# Reshaping a helical minibinder against a DUF4332 protein

We start with a helical minibinder of 90 residues, which lays its second and third helices against a DUF4332 domain-containing protein from a Chloroflexaceae bacterium. Every structure and binding outcome here is a computed prediction, with no experiment behind it.

The target sequence, possibly one domain of the protein: MDYPIGEVYGVDGEMKAQLLEMGITTTYQLLERVMDGTSHRALAEQLNVPVSQITSWVNRADLMRLNGVGREMANLLEEGGVDSCKELQHRVAANLQAKLKEINNAQKIAHHAPTVTQVQSWIEQAKKLAAN

The starting design: SAAELRREAREYARRVREIIERYPDDAEGLRDALRELLYEFIDRVESEFPYREGDRALRRFRDIVYAVDEADDLAEARRSIYRYAELFAQ

The two are predicted to dock like this:
């Protein structure tokens, strides 16, 4: 799914305005910028932010391509150690769901933890993306 | 078991060090090779080990992969990867 860039957790205020001024208005545009050879470091220098912040935004935007993964779920997945669709395709749904539920119970990142069925759907979608 | 997982971690740390030597001047190649190794490690861990043991190992391996992204230059990245690989193998 393609989202307005402000839907990415951590993209707000002046940082959002800077991204919009650079012509990065959607999650797909952010991903396209880094896929065209702009390094995370180069983008961080342009925006005057830590590289880790660019990495987190790119990770979340990548996960948000999956149907059913919005702002809250992308944040939860990254907290669960899943930072890309490429990685997600290698996970076992029951194991990942248990981890996400534990994290969400402790941190309340999302209103509800995902079900095993939802996590399995995301994994299957990630595998399709990897196959192109 | 925990002992088996530590043995696997030592083997993968060795492979990380081999990857570093393969890419002395190529940060992008280093990053790609480490990520491919991470995906192989995830497959191994998710199929063979209990969730909590596996999860801890995955977090530590990810520190190795992220060292390339966090470094100012390739020399710093290589030093960080060696350090994290040593910790991972413990």
């Amino acid at each position: 799914m393609d989202y307005p860039i402000g839907e990415v957790y951590g993209v707000d205020g002046e940082m959002k305005a800077q991204l919009l001024e650079m012509g990065i208005t959607t999650t797909y545009q952010l991903l396209e910028r880094v896929m065209d050879g702009t390094s995370h470091r180069a983008l961080a220098e342009q925006l005057n932010v830590p590289v880790s912040q660019i990495t987190s935004w790119v990770n979340r935007a990548d996960l948000m391509r999956l149907n059913g993964v919005g702002r809250e779920m992308a944040n939860l997945l990254e907290e669960g150690g899943v930072d890309s669709c490429k990685e997600l395709q290698h996970r076992v749904a029951a194991n990942l769901q248990a981890k996400l539920k534990e994290i969400n119970n402790a941190q309340k990142i999302a209103h509800h933890a995902p079900t095993v069925t939802q996590v399995q759907s995301w994994i299957e979608q990630a595998k399709k993306l990897a196959a192109n | 078991s925990a002992a088996e997982l530590r043995r696997e971690a030592r083997e993968y740390a060795r492979r990380v060090r081999e990857i570093i030597e393969r890419y002395p001047d190529d940060a992008e190649g280093l990053r790609d090779a480490l990520r491919e190794l991470l995906y192989e490690f995830i497959d191994r861990v998710e199929s063979e080990f209990p969730y909590r043991e596996g999860d801890r190992a995955l977090r530590r391996f990810r520190d190795i992969v992220y060292a390339v992204d966090e470094a100012d230059d390739l020399a710093e990245a290589r030093r960080s990867i060696y350090r994290y690989a040593e910790l991972f193998a413990q």

On the binder's second helix, Arg35 forms a salt bridge with target Asp83, while Tyr39, Ile42 and Asp43 gather around target His90, and Glu46 reaches target Val92 and Asn95. On the third helix, Arg52 pairs with target Glu102, Asp55 with target Lys99, and Arg62 with target Asp83 and Glu87. Each candidate is built on the current lead, the best design so far, and compared with it.

## Leu38Glu

Binder Leu38 only grazes target Glu87, and we make it a glutamate. Predicted binding is stronger, so this becomes the current lead. Glu38 makes no lasting target contact, and binder Tyr51 loses a backbone hydrogen bond to the target, so the contacts leave the gain unexplained.

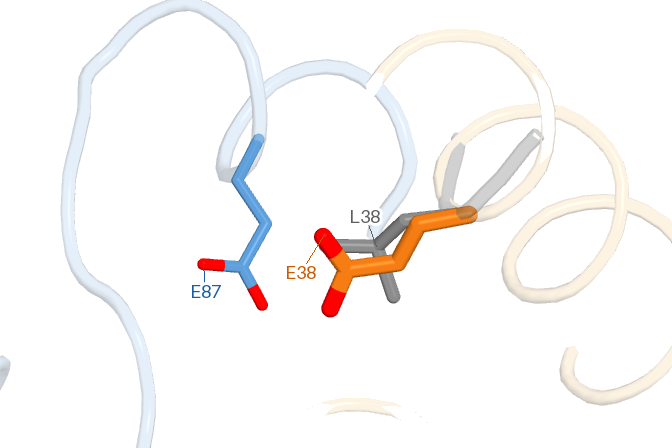
Leu38Glu beside target Glu87, with the old side chain gray, the new one orange and target residues blue. Here and below, any dashes link polar atoms that lie close in one sampled model; some don't hold up in repeat predictions, and the text doesn't count them.

## Asp55Trp and Arg62Leu

Binder Asp55 pairs with target Lys99, and Arg62 with target Asp83 and Glu87. Both turn hydrophobic. The predicted loss is large, with no reliable placement on the target. Removing salt bridges at both sites is a plausible cause, though we cannot divide the blame.

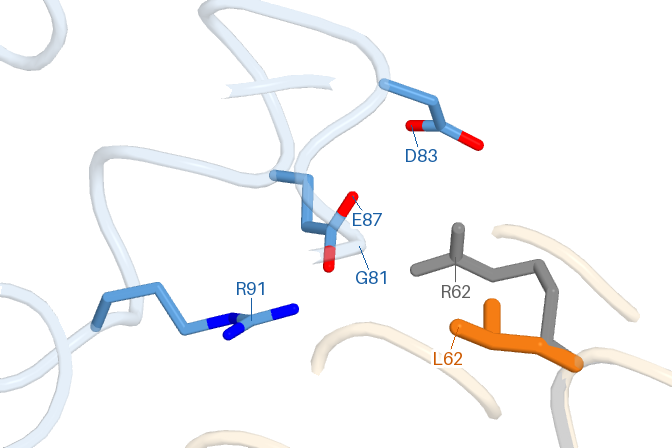
Arg62Leu overlaid on the lead's pose, with target Gly81, Asp83, Glu87 and Arg91.

## Arg62Glu and Val68Ile

Now Arg62 has its charge reversed, while binder Val68, which brushes target Arg41, grows slightly. This candidate is predicted to bind worse. Ile68 makes a backbone hydrogen bond to Arg41, but Glu62 sits near target Glu87, where repulsion probably replaces attraction.

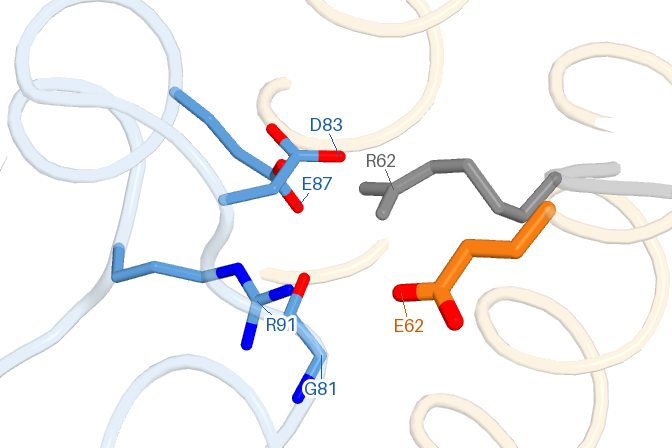
Arg62Glu with target Gly81, Asp83, Glu87 and Arg91.

## Glu48Arg

Binder Glu48 has no regular partner on the target. With arginine there, predicted binding is about the same, and we keep the current lead. Arg48 finds no partner either, which may be why its charge matters little.

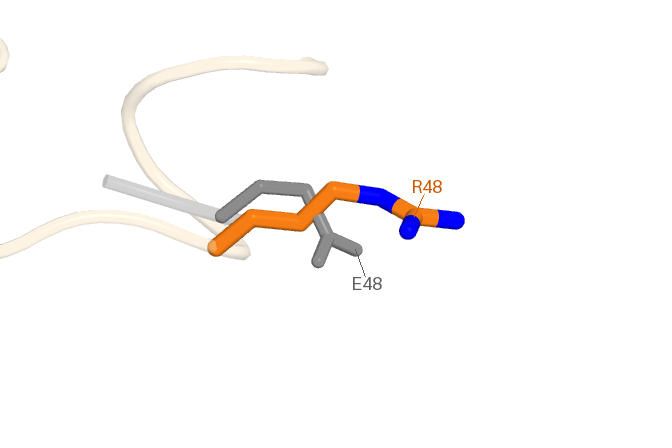
Glu48Arg, with no target residue near enough to draw.

## Arg35Tyr, Tyr39Phe and Leu58His

Binder Arg35 pairs with target Asp83, Tyr39 rests against target Lys86, Glu87 and His90, and Leu58 skims target Arg91. With all three substituted, predicted binding is far weaker and the pose is uncertain. Tyrosine cannot supply arginine's charge, but any of the three could contribute.

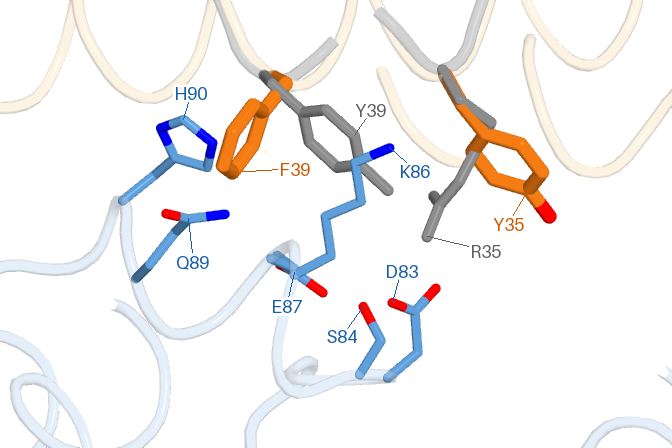
Tyr39Phe and Arg35Tyr overlaid on the lead's pose, near target Asp83, Lys86, Glu87 and His90.

## Asp43Met, Arg59Lys and Tyr66Phe

Binder Asp43 hydrogen-bonds to target His90, Arg59 lies near the like charge of target Lys99, and Tyr66 hydrogen-bonds to target Asp83. The candidate is predicted to bind much worse and has no dependable pose. Neither methionine nor phenylalanine has the oxygen behind those hydrogen bonds, which may account for it.

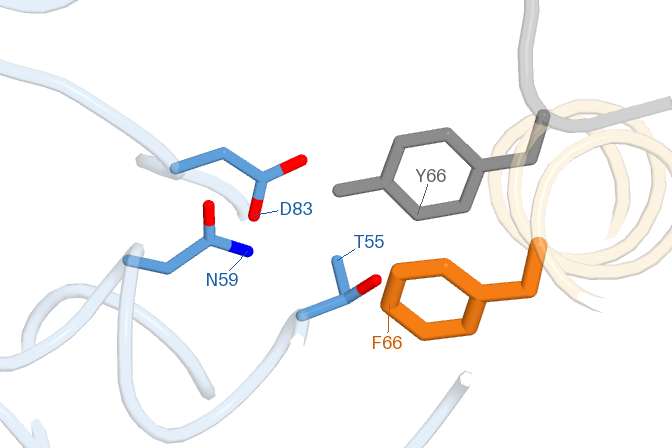
Tyr66Phe with target Thr55, Asn59 and Asp83.

## Glu48Arg, Gly54Thr and Asp72Glu

Glu48Arg returns, joined by substitutions at binder Gly54 and Asp72; none of these residues holds a contact with the target. We see a predicted gain, and all three carry forward. Only Glu72 reaches the target, just grazing Arg41, while binder Tyr51 gains a backbone hydrogen bond to target Asn95. Replacing glycine might steady the third helix, but the contacts offer no clear explanation.

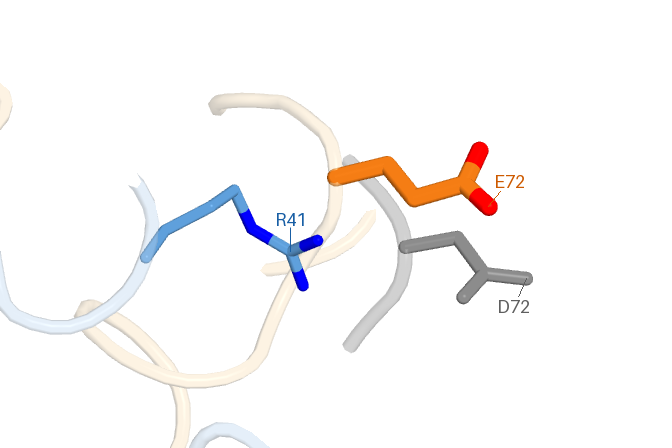
Asp72Glu beside target Arg41.

## Glu38Lys, Arg62Ala and Glu70Asp

Binder Glu38 has no steady partner, Arg62 engages target Gly81, Asp83 and Glu87, and Glu70 makes a backbone hydrogen bond to target Arg41. Predicted binding is stronger, and this candidate becomes the current lead.

Ala62 lets go, but Lys38 now forms a salt bridge with target Glu87 and a hydrogen bond to the backbone of Gly81. It appears to inherit arginine's job from the neighboring helix. The pose also shifts, bringing binder Glu28 and Arg31 against target His40, while Asp70 only brushes target Ser52. No single substitution can claim the gain.

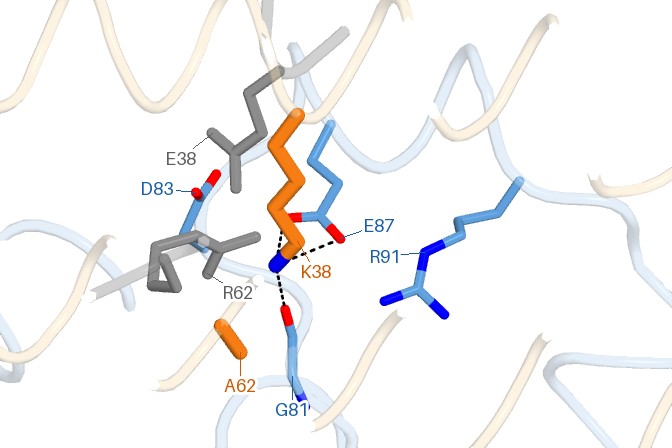
Arg62Ala and Glu38Lys with target Gly81, Asp83, Glu87 and Arg91.

## Tyr66Glu and Asp73Glu

In this pose, binder Tyr66 lightly touches target Asn59 and Glu78, and Asp73 lightly touches target Arg41. Glutamate at both positions is predicted to bind better, so we carry both forward. Glu66 has no lasting contact and Glu73 remains marginal. Binder Ala27 now settles against target Arg41, though why binding is predicted to improve remains unclear.

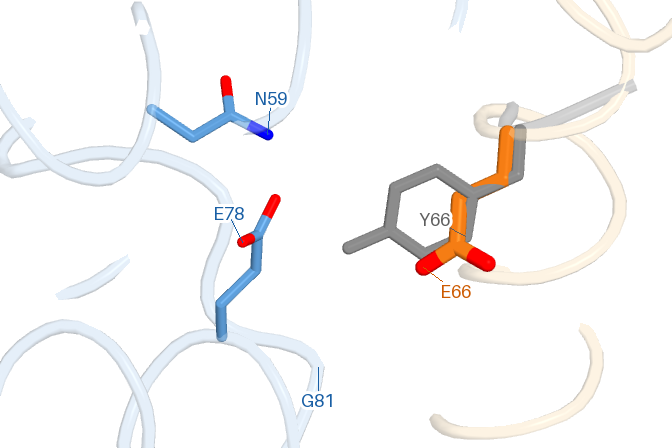
Tyr66Glu with target Asn59, Glu78 and Gly81.

## Glu46Met, Arg52Val and Ala62Phe

Binder Glu46 lies against target Val92 and hydrogen-bonds to Asn95, Arg52 pairs with target Glu102, and Ala62 skims target Gly81. Larger or less polar side chains bring a large predicted loss, leaving the binder without a convincing position. Lost polar contacts or crowding by phenylalanine could be responsible.

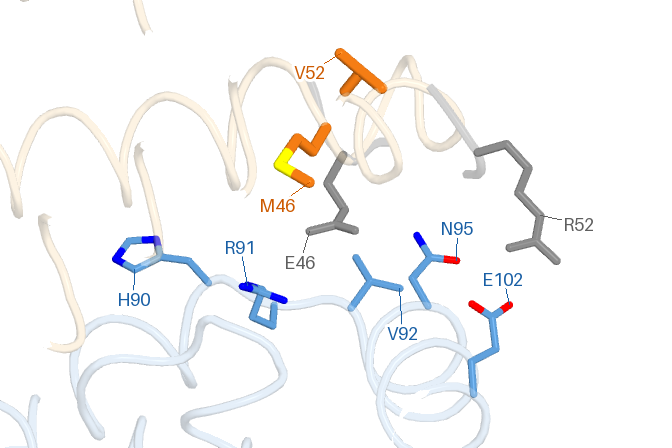
Glu46Met and Arg52Val overlaid on the lead's pose, near target Val92, Asn95 and Glu102.

## Arg31Asn, Tyr39Gln and Asp69Leu

Binder Arg31 hydrogen-bonds to target His40. Tyr39 hydrogen-bonds to target Asp83 and Ser84 while covering Lys86, Glu87 and His90, and Asp69 bonds with target Arg41 and Thr55. Predicted binding is much weaker, and no pose is trustworthy. Several well-connected residues go at once, so we cannot single one out.

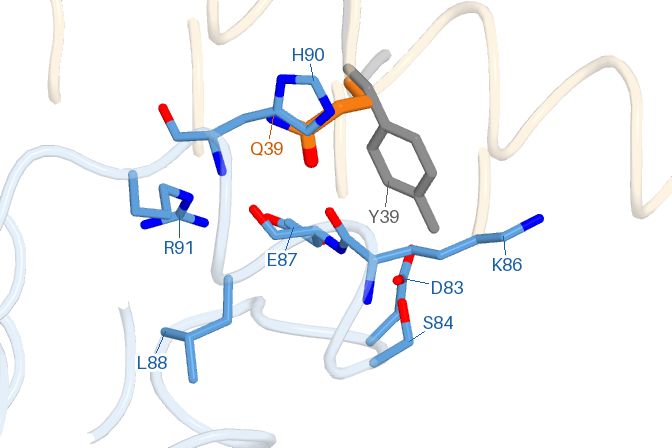
Tyr39Gln overlaid on the lead's pose, near target Asp83, Ser84, Lys86, Glu87 and His90.

## Tyr39Phe and Glu73Ala

Here binder Tyr39 keeps its ring but gives up the hydroxyl that meets target Asp83 and Ser84, and Glu73, at the fringe of target Arg41, is shortened. The result is a predicted loss. Phe39 still covers target Lys86, Glu87 and His90, but its hydrogen bonds are gone. Since Ala73 grazes Arg41 much as before, the hydroxyl is the likelier cause.

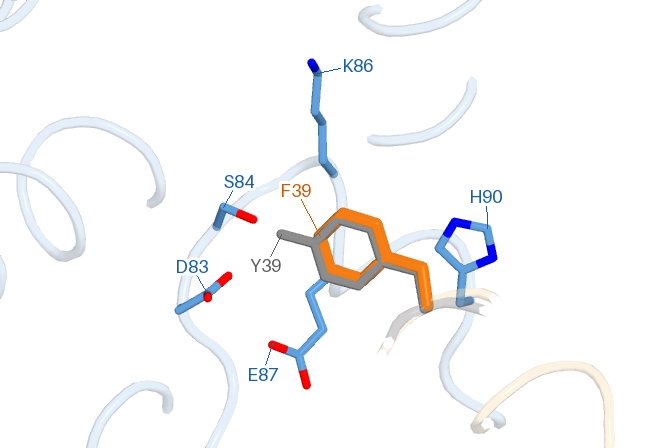
Tyr39Phe with target Asp83, Ser84, Lys86, Glu87 and His90.

## Ala77Pro

Ala77, in the binder's fourth helix, makes glancing contact with target Arg41. With proline, predicted binding is weaker. That contact disappears, as does the packing of binder Ala27 against Arg41. Proline constrains the backbone and may disturb this end of the bundle.

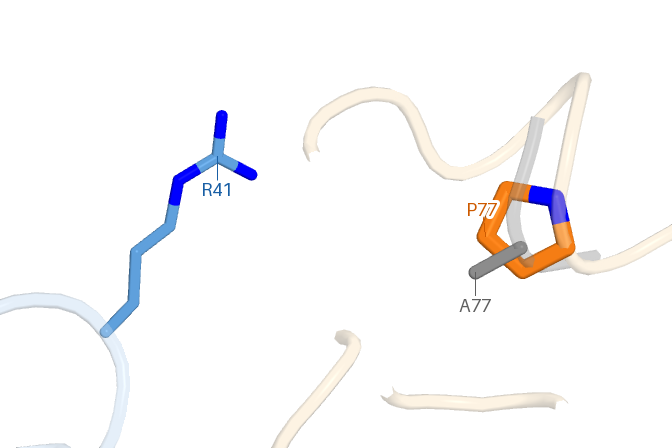
Ala77Pro beside target Arg41.

## Arg35Leu and Leu58Ala

Binder Arg35 now hydrogen-bonds to target Asn59 as well as pairing with Asp83, and Leu58 leans on target Arg91. This candidate is predicted to bind far worse, with its placement unresolved. Leucine cannot make arginine's polar bonds and alanine offers less packing surface, so both may cost something.

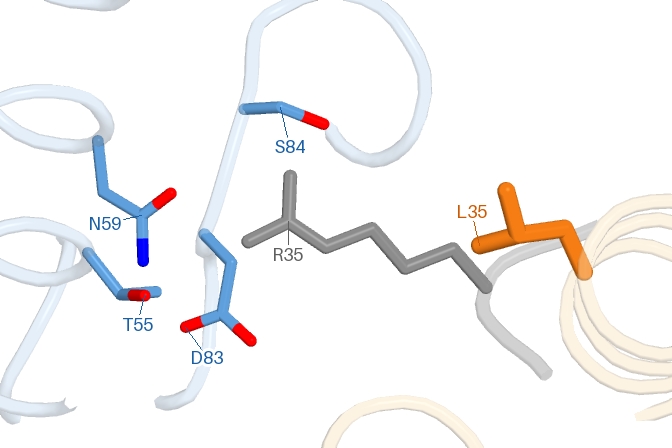
Arg35Leu with target Thr55, Asn59, Asp83 and Ser84.

## Glu46Asp, Asp55Ile and Asp69Phe

These binder acids reach target Asn95, Lys99 and Arg41, respectively. Shortening the first and making the others hydrophobic gives a large predicted loss and no credible pose. The likely problem is that target Lys99 and Arg41 lose their charged partners, although aspartate may also fall short of Asn95.

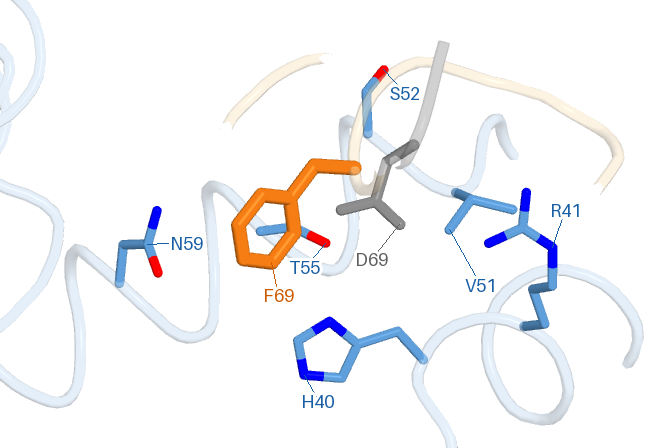
Asp69Phe overlaid on the lead's pose, near target Arg41, Val51, Ser52 and Thr55.

## Asp43His, Glu46Trp and Leu58Trp

Binder Asp43, Glu46 and Leu58 meet the target's stretch from His90 to Asn95, and each receives an aromatic ring. Predicted binding is far weaker, and the binder finds no settled position. This closely fitted region may lack room for so much bulk.

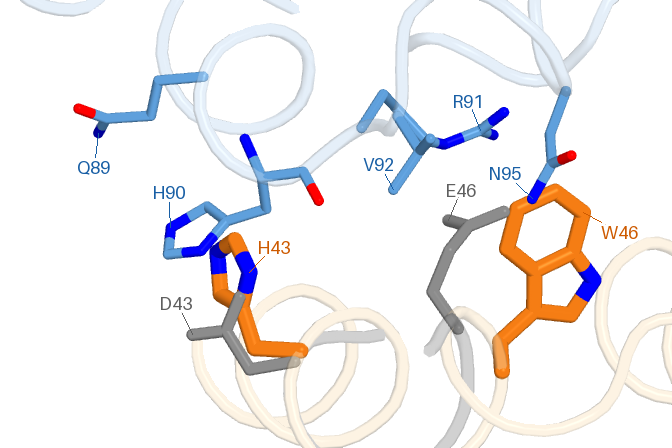
Glu46Trp and Asp43His overlaid on the lead's pose, near target His90, Arg91, Val92 and Asn95.

## Arg35Trp

We change only binder Arg35, the partner of target Asn59 and Asp83. The predicted loss is large, and the pose becomes unreliable. This time the position itself is responsible, and we can infer that a big uncharged ring is a poor stand-in for arginine.

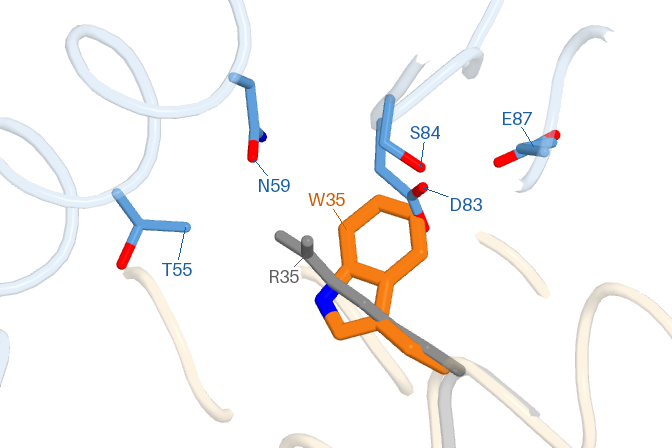
Arg35Trp overlaid on the lead's pose, near target Asn59, Asp83 and Ser84.

## Arg35Met

Methionine offers a long, flexible chain at the same binder position, facing target Asn59 and Asp83. It is predicted to bind much worse. Met35 merely brushes Asp83, and binder Ala27 and Glu28 lose contacts with target Arg41 and His40. Every replacement for Arg35 has lacked its charged tip, which suggests that this group anchors the helix.

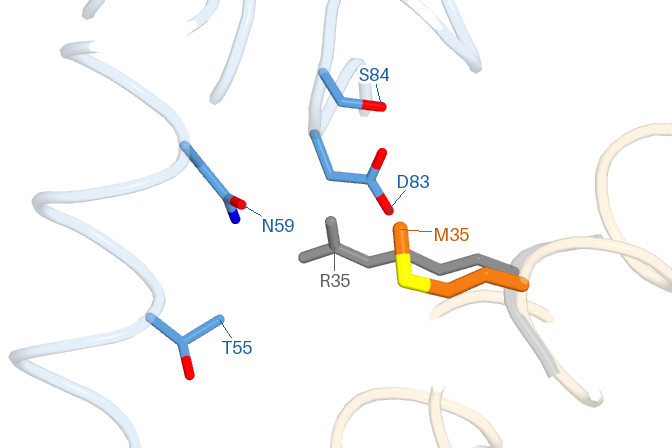
Arg35Met with target Thr55, Asn59, Asp83 and Ser84.

## Arg52Lys

Binder Arg52 forms a salt bridge with target Glu102, and lysine preserves its charge. Predicted binding is essentially unchanged, so the current lead stands. Lys52 makes no steady contact, suggesting that this outlying bridge contributes little.

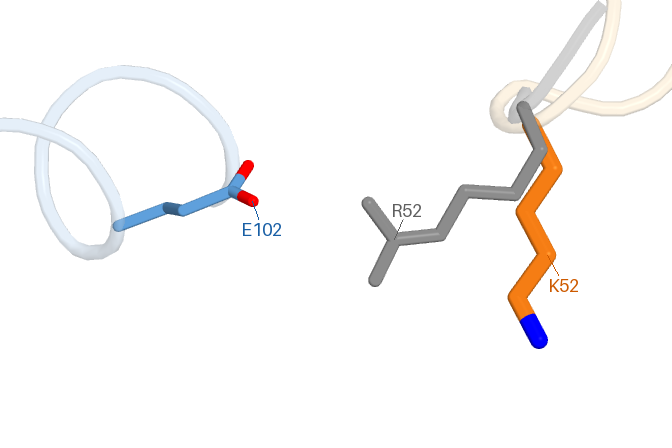
Arg52Lys beside target Glu102.

## What this target wants from a binder

The best design overall is the candidate that introduced Tyr66Glu and Asp73Glu: SAAELRREAREYARRVREIIERYPDDAEGLRDALRELKYEFIDRVESRFPYRETDRALRRFADIVEAVDDAEELAEARRSIYRYAELFAQ

It also carries Leu38Lys, Glu48Arg, Gly54Thr, Arg62Ala, Glu70Asp and Asp72Glu. Its modelled interface is confident, and it is predicted to bind far better than the starting design.

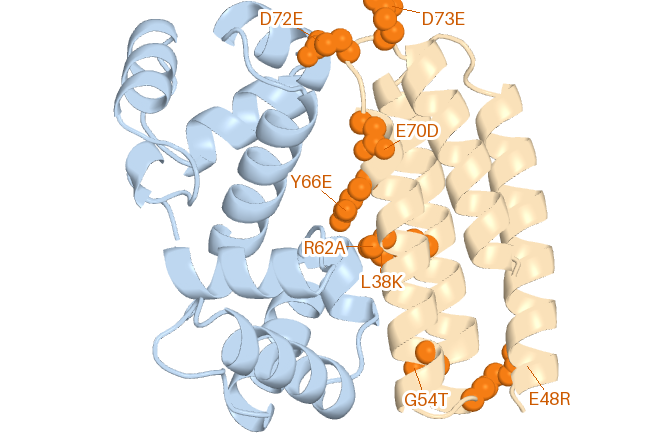
The final complex, with the target pale blue, the binder pale orange and side chains that differ from the start as orange spheres.

Most clearly, the predictions favor arginine at binder position 35, facing target Asp83 and Asn59. They also favor another positive charge near target Glu87, supplied by binder Lys38 or, earlier, Arg62. At position 39 they appear to prefer tyrosine, whose ring packs against the target while its hydroxyl reaches Asp83 and Ser84.

Around that center, the favored design keeps acids at binder positions 43, 46, 55 and 69, facing target His90, Asn95, Lys99 and Arg41, with Ile42 and Leu58 packing against target Arg91. Binder Glu28 and Arg31 extend the interface to target His40. The evidence here is softer, since these residues were substituted only in combination or not at all.

Binder positions 48 and 52 tolerate the charged alternatives tried. The predictions argue against proline at position 77, probably against an acid at position 62, and above all against trading the interface's charged and hydrogen-bonding side chains for hydrophobic or bulky ones.